User: The target is ribosome-binding factor A, a bacterial protein that helps the small ribosomal subunit mature.

Its sequence: MNLLYSKQPTQRQLVIASSIQQVVSKAFVTQEIYHPNLEDTMMVFPFVKITADLKIATIYVDCLNKDKVKGVLEILKSLTVEIRKLIANKLKLKYTPEIRFVEDTITQKQSNLLRLIDNIS

The starting binder, a 92-residue miniprotein: EEEEEEEEELEEIKRLIEELIKEKKDPFDPIYIIVTFIIRVMHYPKGKKEEAIKALKIFRYLIIILRRRGNKEQAEVVIRQFRKLVKFIRRQ

This is the structural model for those sequences.
Amino acid sequence: MNLLYSKQPTQRQLVIASSIQQVVSKAFVTQEIYHPNLEDTMMVFPFVKITADLKIATIYVDCLNKDKVKGVLEILKSLTVEIRKLIANKLKLKYTPEIRFVEDTITQKQSNLLRLIDNIS
Amino acid sequence: EEEEEEEEELEEIKRLIEELIKEKKDPFDPIYIIVTFIIRVMHYPKGKKEEAIKALKIFRYLIIILRRRGNKEQAEVVIRQFRKLVKFIRRQ
Repeated sequence: MNLLYSKQPTQRQLVIASSIQQVVSKAFVTQEIYHPNLEDTMMVFPFVKITADLKIATIYVDCLNKDKVKGVLEILKSLTVEIRKLIANKLKLKYTPEIRFVEDTITQKQSNLLRLIDNIS
Repeated sequence: EEEEEEEEELEEIKRLIEELIKEKKDPFDPIYIIVTFIIRVMHYPKGKKEEAIKALKIFRYLIIILRRRGNKEQAEVVIRQFRKLVKFIRRQ
């Protein structure tokens, strides 16, 4: 098992990871990035982790049908160039990180309803 | 008792959805939050059918609100998510 958690992330890491999460999530929901084999797939990106040097972002993926996750990851890998270009355009980073997609096998059981409530205020 | 409490929960969710859509500058922000919430809830092993019904009601209400506000593109996004959830439920 390779645990990539090391040290407490910096504020800059958290901001960039959250920004990547939002950009990618919006792009797939609005079909700004489109692939016909993802058309029937409801998927989310619950977490993004970025290295301390900001060079590698790992985008965690979950989808409604767990049996499809491996196929979804292959499709996302084929879209890496397009997704990385989108991130660069939206976030205007000095250096756009390399991106990786992995299955979210560690479910955060935080109450998303409580986050919905917090976002209203 | 449980039925009354569930109805109160759904009404509170409806009110919060309306406030979320009203407060967010980007009308797609509420959609991402709600879709993320629904997928997370659908992964819980207990009560999947009951939670699926709640999710369909949430999507339906969100579609109504978006159309009422003139947000046709956003309503179409939610309709697509609704159809994906219906297909998933039918395969179960």

What is the site like?

Expert: It spans helices and loops, mixing hydrophobic, polar and charged side chains. All structures and binding effects here are computed rather than measured. Each design is built on the current lead and compared with it. Initially that is the starting binder, which the predictions cannot place reliably on the target.

User: Is the interaction likely to be reinforced by changing arginine 80 to alanine and phenylalanine 88 to lysine, both in the binder's fourth helix?

Expert: No, likely undermined. Neither version has a dependable placement, so contacts cannot explain why.

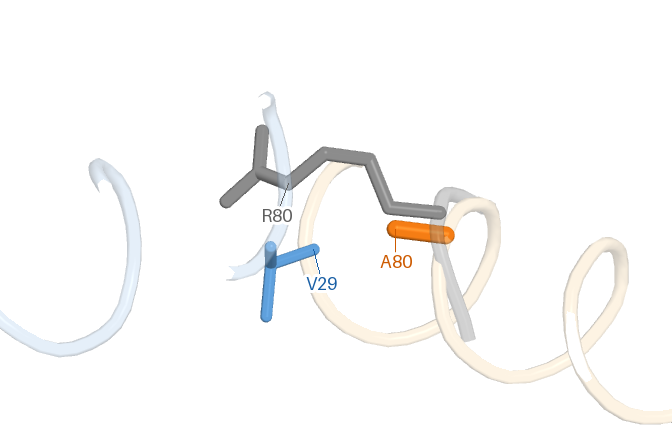
Arginine 80 to alanine near target Val29, with the old binder laid onto the new pose; the old side chain is gray, the new orange and target residues blue. In every panel, a dashed line is a polar contact in that particular model; only those that persist from model to model count as bonds in the text.

User: True or false: arginine 40 to tyrosine in the second helix, with lysine 84 to arginine in the fourth, strengthens binding.

Expert: False; predicted binding gets weaker. The binder's position stays uncertain, and neither change can be singled out.

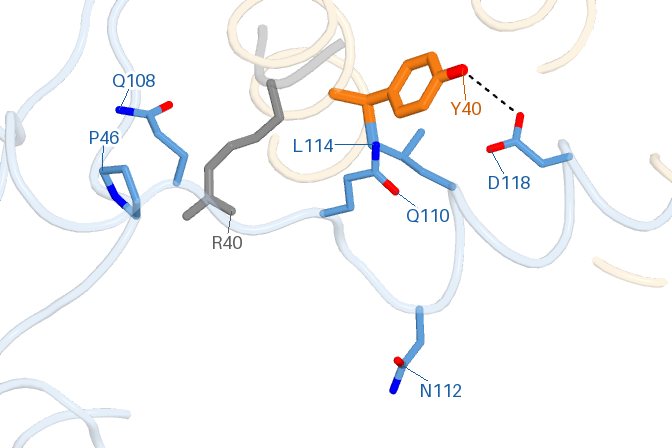
Arginine 40 to tyrosine, with target Pro46, Gln108, Gln110 and Asn112.

User: What consequence does valine 77 to leucine, in the fourth helix, have?

Expert: Modelled binding becomes weaker. Leucine is longer, but there are no trustworthy contacts to interpret.

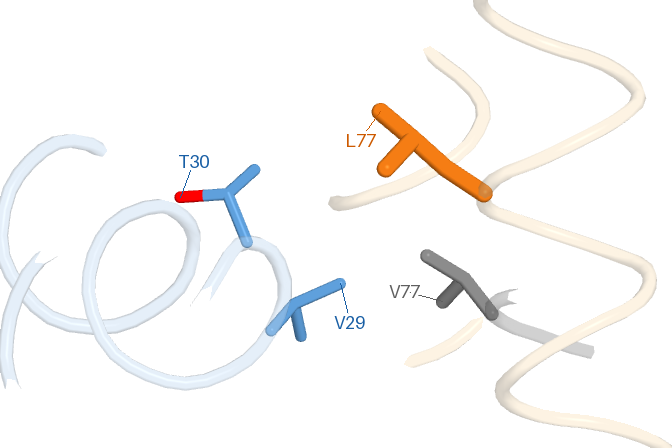
Valine 77 to leucine, with target Val29 and Thr30.

User: Suppose we change lysine 24 to arginine in a loop and glutamine 81 to leucine in the fourth helix. What would happen?

Expert: Binding is predicted to weaken, again without a credible docking position. The starting binder remains the current lead.

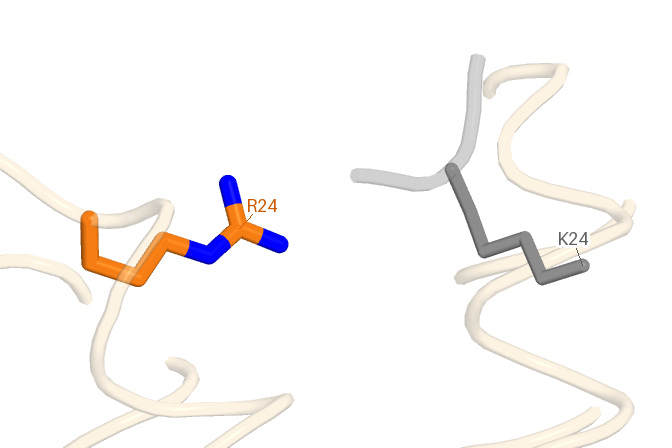
Lysine 24 to arginine, with the old binder laid onto the new pose and no target residue near enough to draw.

User: Is a design with leucine 85 to phenylalanine and phenylalanine 88 to tyrosine, both in the fourth helix, predicted to bind more strongly?

Expert: Yes, far more strongly, and it becomes the current lead. The binder now has a defined position, with Phe85 against target Met42 and Leu64, and Tyr88 against target Leu64 and Asn65. The rings plausibly cover a hydrophobic patch, with tyrosine suiting its polar edge, though their contributions cannot be separated.

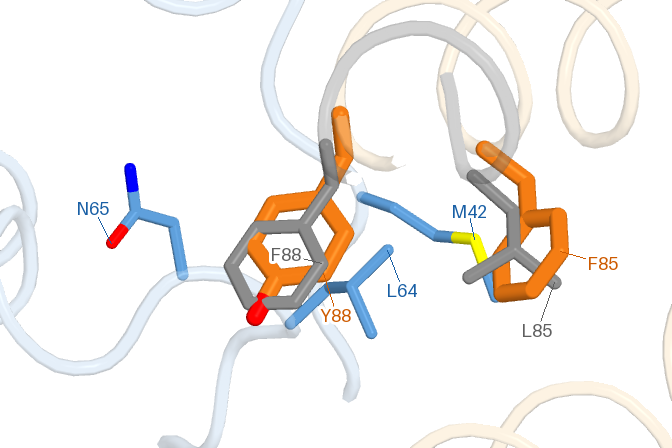
Leucine 85 to phenylalanine and phenylalanine 88 to tyrosine, with target Met42, Leu64 and Asn65.

User: Help me understand how lysine 24 to glutamine and phenylalanine 85 to alanine affect recognition. Lys24 hydrogen-bonds to the backbone of target Asn119, and Phe85 covers target Met42 and Leu64.

Expert: Predicted recognition suffers badly, and the defined position disappears. Losing the ring probably leaves the hydrophobic patch uncovered, but losing the lysine could matter too.

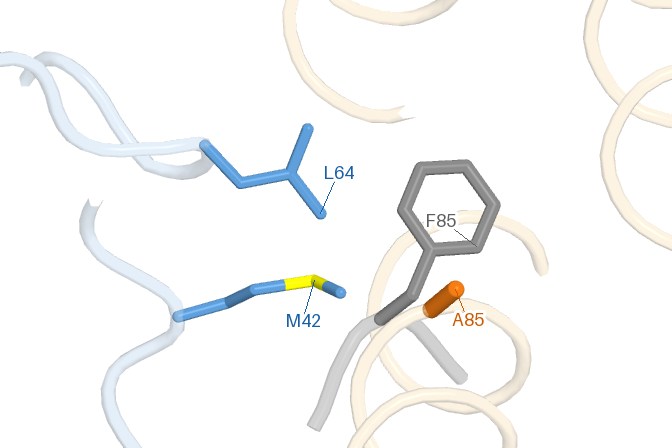
Phenylalanine 85 to alanine, with target Met42 and Leu64.

User: First-helix Glu19 rests on target Ile120, and fourth-helix Arg91 lies near the like-charged target Lys68. Is the interaction reinforced by glutamate 19 to alanine with arginine 91 to isoleucine?

Expert: No, it is predicted to stay much as it is, so neither is kept. Neither new residue contacts the target consistently. Relief from repulsion may offset lost packing, while hydrophobic contacts reshuffle nearby.

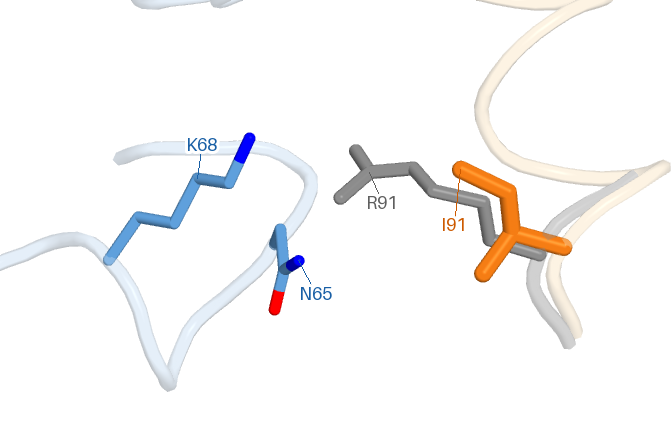
Arginine 91 to isoleucine, with target Asn65 and Lys68.

User: Binder Arg40 forms a salt bridge with target Asp104 but sits near target Arg115. True or false: arginine 40 to methionine strengthens binding.

Expert: False; computed binding gets much weaker. Methionine lies against target Pro46 and Leu113, but the salt bridge goes, along with several contacts elsewhere. Hydrophobic packing seems a poor substitute for charge pairing here.

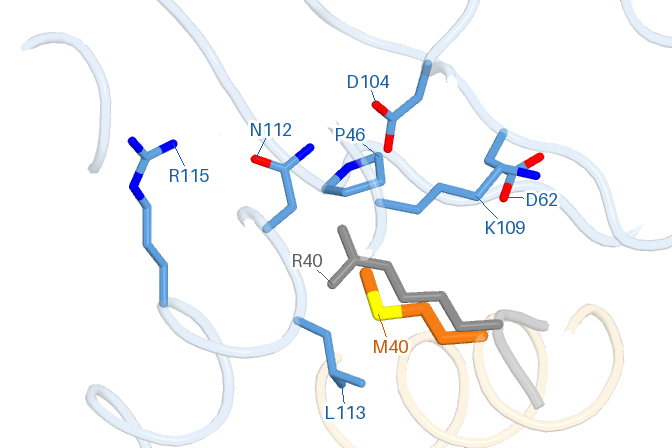
Arginine 40 to methionine, with target Pro46, Asp104, Leu113 and Arg115.

User: Second-helix Ile39 touches target Met42, Met43, Val44, Cys63 and Leu64. What consequence does isoleucine 39 to valine have?

Expert: Predicted binding becomes stronger, making this the current lead. Valine keeps target Met42, Val44 and Leu64, while binder Asp26, Tyr32 and Thr36 gain contacts with target Lys26, Gln22 and Pro46, respectively. The smaller side chain may let the helix settle more snugly.

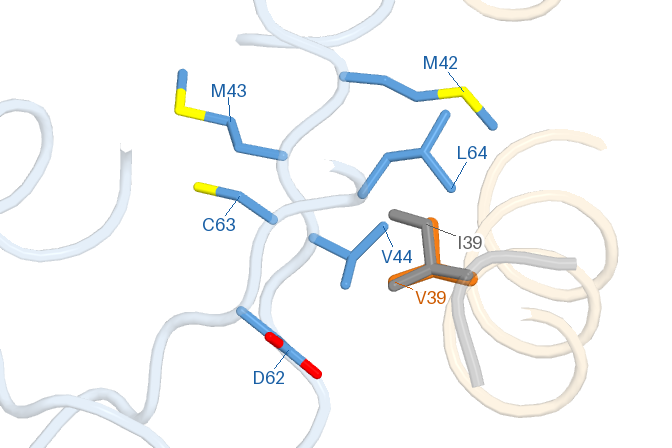
Isoleucine 39 to valine, with target Met42, Met43, Val44, Cys63 and Leu64.

User: Binder Lys84 lies against target Asp40 and Met42 and hydrogen-bonds to the backbone of target Thr41. Suppose we change lysine 84 to isoleucine?

Expert: Binding is expected to improve, and this becomes the current lead. Isoleucine gives up the hydrogen bond but nestles against the same residues, while binder Phe85 loses touch with target Met42. A branched hydrophobic side chain probably suits that methionine better than a flexible, charged one.

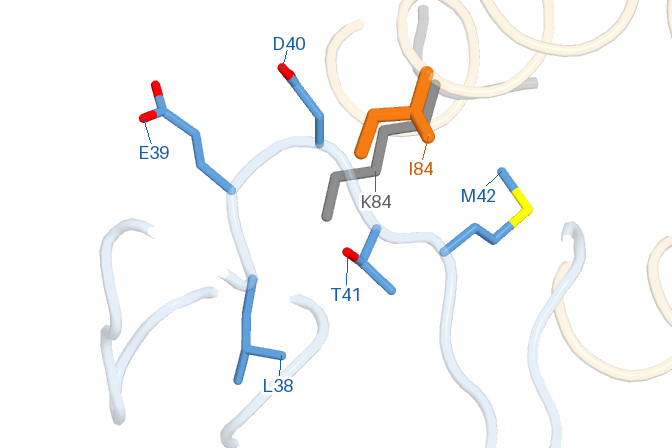
Lysine 84 to isoleucine, with target Asp40, Thr41 and Met42.

User: First-helix Ile13 only grazes target Leu113. Is the isoleucine 13 to valine design predicted to bind more strongly?

Expert: No, it appears to bind more weakly. Valine actually makes fuller contact with target Leu113, while binder Arg40 loses target Thr107. These shifts offer no clear explanation.

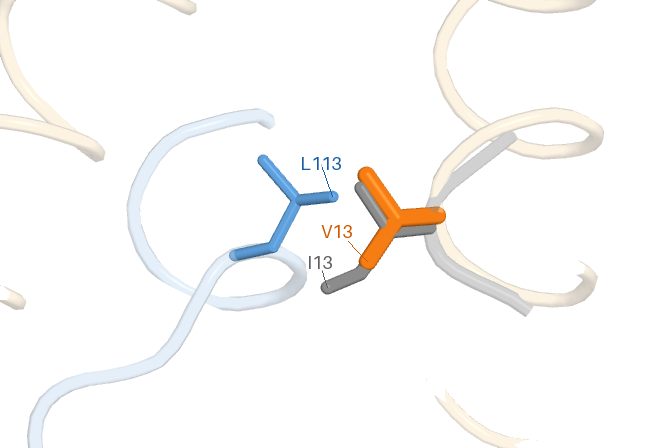
Isoleucine 13 to valine, with target Leu113.

User: Asp26, in a binder loop, rests against target Lys26 and forms a salt bridge with it. How does aspartate 26 to isoleucine affect recognition?

Expert: Recognition suffers greatly in the prediction, and the binder can no longer be placed reliably. Isoleucine cannot pair with lysine's charge, suggesting that the salt bridge is an anchor, although aspartate may also shape the loop.

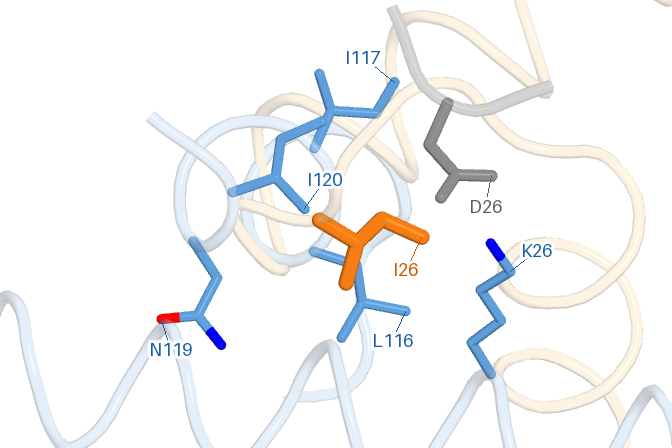
Aspartate 26 to isoleucine, laid onto the earlier design's pose, with target Lys26, Asn119 and Ile120.

User: Binder Gln81 touches target Val29. Is the interaction likely to be reinforced by glutamine 81 to histidine?

Expert: No, likely left as is, so Gln81 stays. Histidine keeps target Val29 and reaches target Met42, but binder Val77 loses target Thr30, perhaps cancelling the gain.

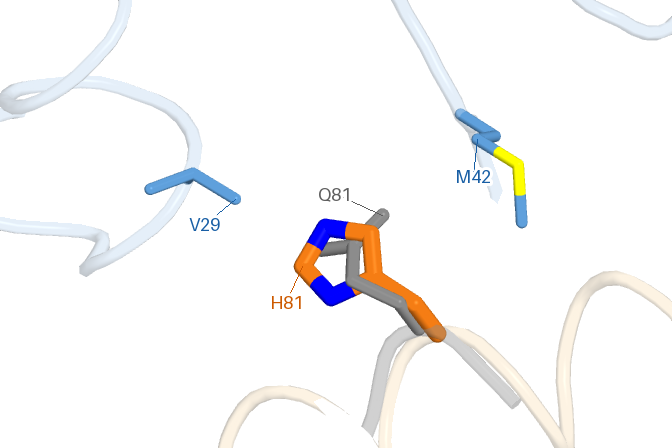
Glutamine 81 to histidine, with target Val29 and Met42.

User: Second-helix Val41 has no consistent target contact, and loop residue Tyr44 just brushes target Gln108. True or false: valine 41 to alanine with tyrosine 44 to glycine strengthens binding.

Expert: True, predicted binding improves, and the current lead takes both. Ala41 skims target Asn112, and Gly44 has no lasting contact. However, binder Arg40 and the backbone of binder Phe37 now hydrogen-bond to that asparagine. Removing bulk may allow a closer approach, though either change could be responsible.

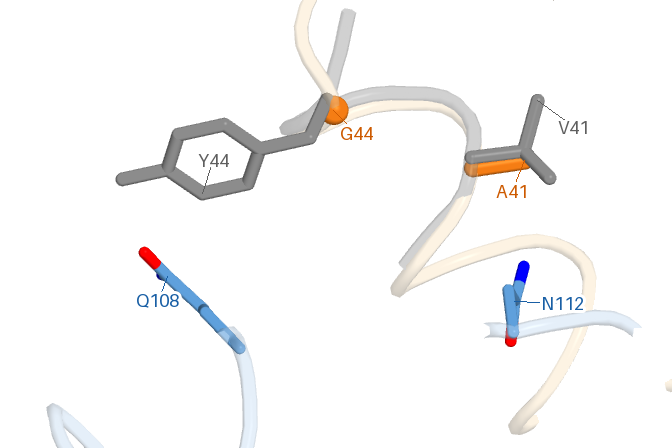
Valine 41 to alanine and tyrosine 44 to glycine, with target Gln108 and Asn112.

User: First-helix Leu20 touches target Asn119 and Ile120. Second-helix His43 hydrogen-bonds to the backbone of target Cys63 and leans on target Leu64 and Lys66. What consequence does leucine 20 to methionine with histidine 43 to aspartate have?

Expert: Modelled binding becomes far weaker. Met20 retains only target Ile120. Asp43 forms a salt bridge with target Lys66 but sits near target Asp62, and the hydrogen bonds to target Cys63 and Asn112 vanish. Repulsion and lost bonds plausibly outweigh the new bridge, though methionine may share the blame.

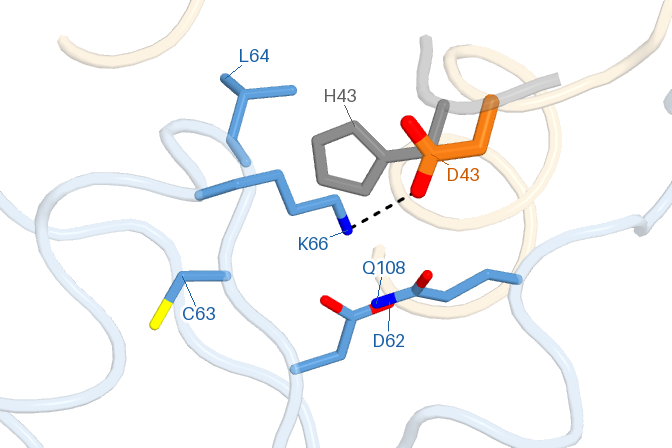
Histidine 43 to aspartate, with target Asp62, Cys63, Leu64 and Lys66.

User: Second-helix Tyr32 spans target Gln22, Ser25, Lys26 and Val29. Suppose we change tyrosine 32 to isoleucine, plus leucine 20 to alanine at the contact with target Asn119 and Ile120?

Expert: Binding is predicted to weaken. Ile32 reaches only target Ser25 and Lys26, Ala20 makes no consistent contact, and neighbouring binder residues let go of target Asn119 and Ile120. Both replacements are smaller, so lost coverage is a likely cause.

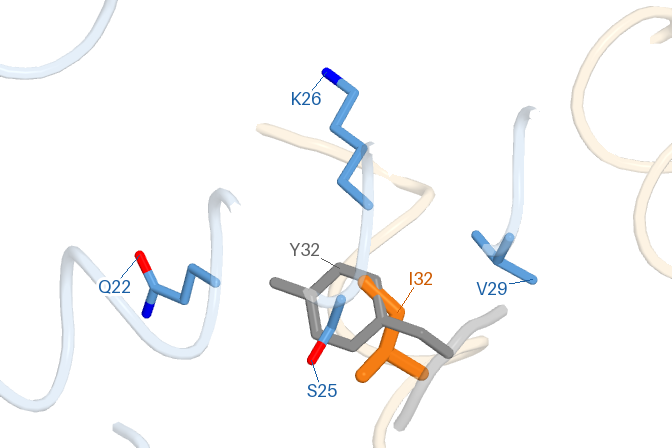
Tyrosine 32 to isoleucine, with target Gln22, Ser25, Lys26 and Val29.

User: Binder Arg80 hydrogen-bonds to the backbone of target Val29 and lies along target Gln31. Is the arginine 80 to histidine design predicted to bind more strongly?

Expert: No, it appears comparable, and Arg80 stays. Histidine hydrogen-bonds to target Gln31 instead, which may compensate, although some contact with target Asn112 is lost elsewhere.

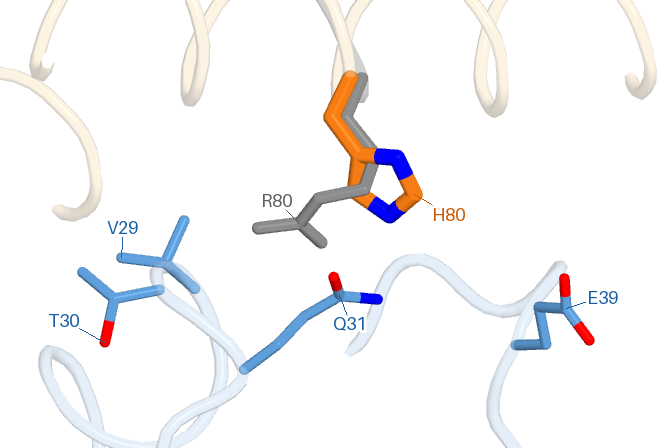
Arginine 80 to histidine, with target Val29, Thr30, Gln31 and Glu39.

User: Binder Arg40 now hydrogen-bonds to target Asn112 and the backbones of target Thr107 and Gln110, still near target Arg115. Binder Ala41 skims that asparagine. How do arginine 40 to glutamate and alanine 41 to serine affect recognition?

Expert: Predicted recognition looks essentially the same, so neither is kept. Glu40 forms a salt bridge with target Arg115, and both Ser41 and the Glu40 backbone hydrogen-bond to target Asn112. These gains may balance the bonds lost from binder Arg40 and Phe37.

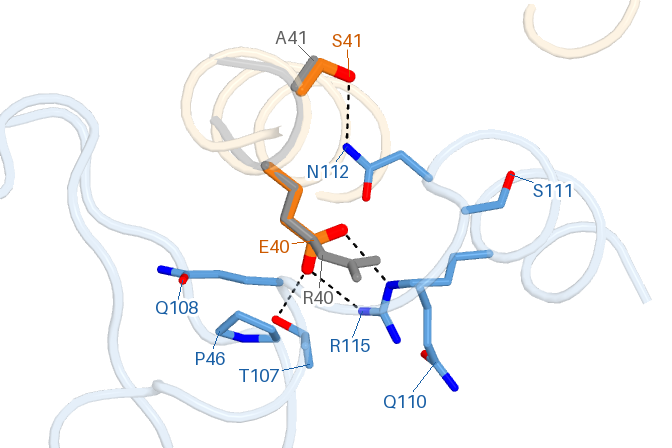
Arginine 40 to glutamate and alanine 41 to serine, with target Thr107, Gln110, Asn112 and Arg115.

User: Which design is best overall?

Expert: The current lead, which carries Val39, Ala41, Gly44, Ile84, Phe85 and Tyr88. It is predicted to bind far better than the start, with a confidently modelled interface.

Its sequence: EEEEEEEEELEEIKRLIEELIKEKKDPFDPIYIIVTFIVRAMHGPKGKKEEAIKALKIFRYLIIILRRRGNKEQAEVVIRQFRIFVKYIRRQ

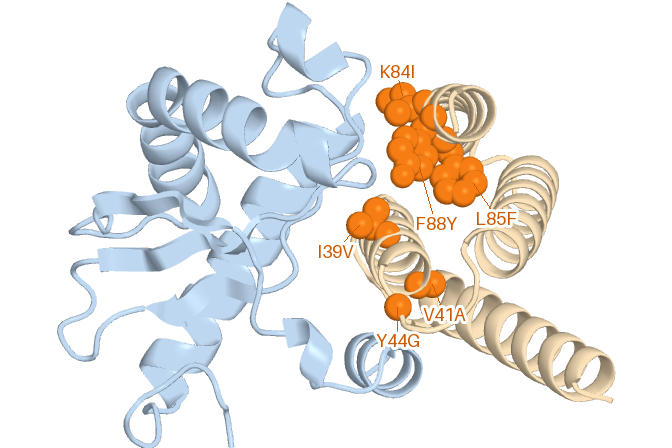
The whole final complex, with the target pale blue, the binder pale orange and side chains that differ from the start as orange spheres.

User: What does this target want from a binder?

Expert: The predictions favor hydrophobic cover around target Met42 and Leu64, from binder Val39, Ile84 and the aromatic pair Phe85 and Tyr88. Binder Leu16 and Leu20 cover the target helix bearing Leu113 and Ile120, while Tyr32 spans the one bearing Gln22 and Val29.

Around that packing, they favor an aspartate at binder position 26 facing target Lys26, and backbone hydrogen bonds from binder Lys24 and His43. Position 40 seems to suit a charged side chain, either arginine or, alongside Ser41, glutamate. Small residues at 41 and 44, tested together, appear to open access to target Asn112.

They disfavor isoleucine at binder position 26, methionine at 40 and valine at 13. Shrinking binder Leu20, Tyr32 or Phe85, or placing an acid at 43 beside target Asp62, also looks risky, though those changes appear only in combinations.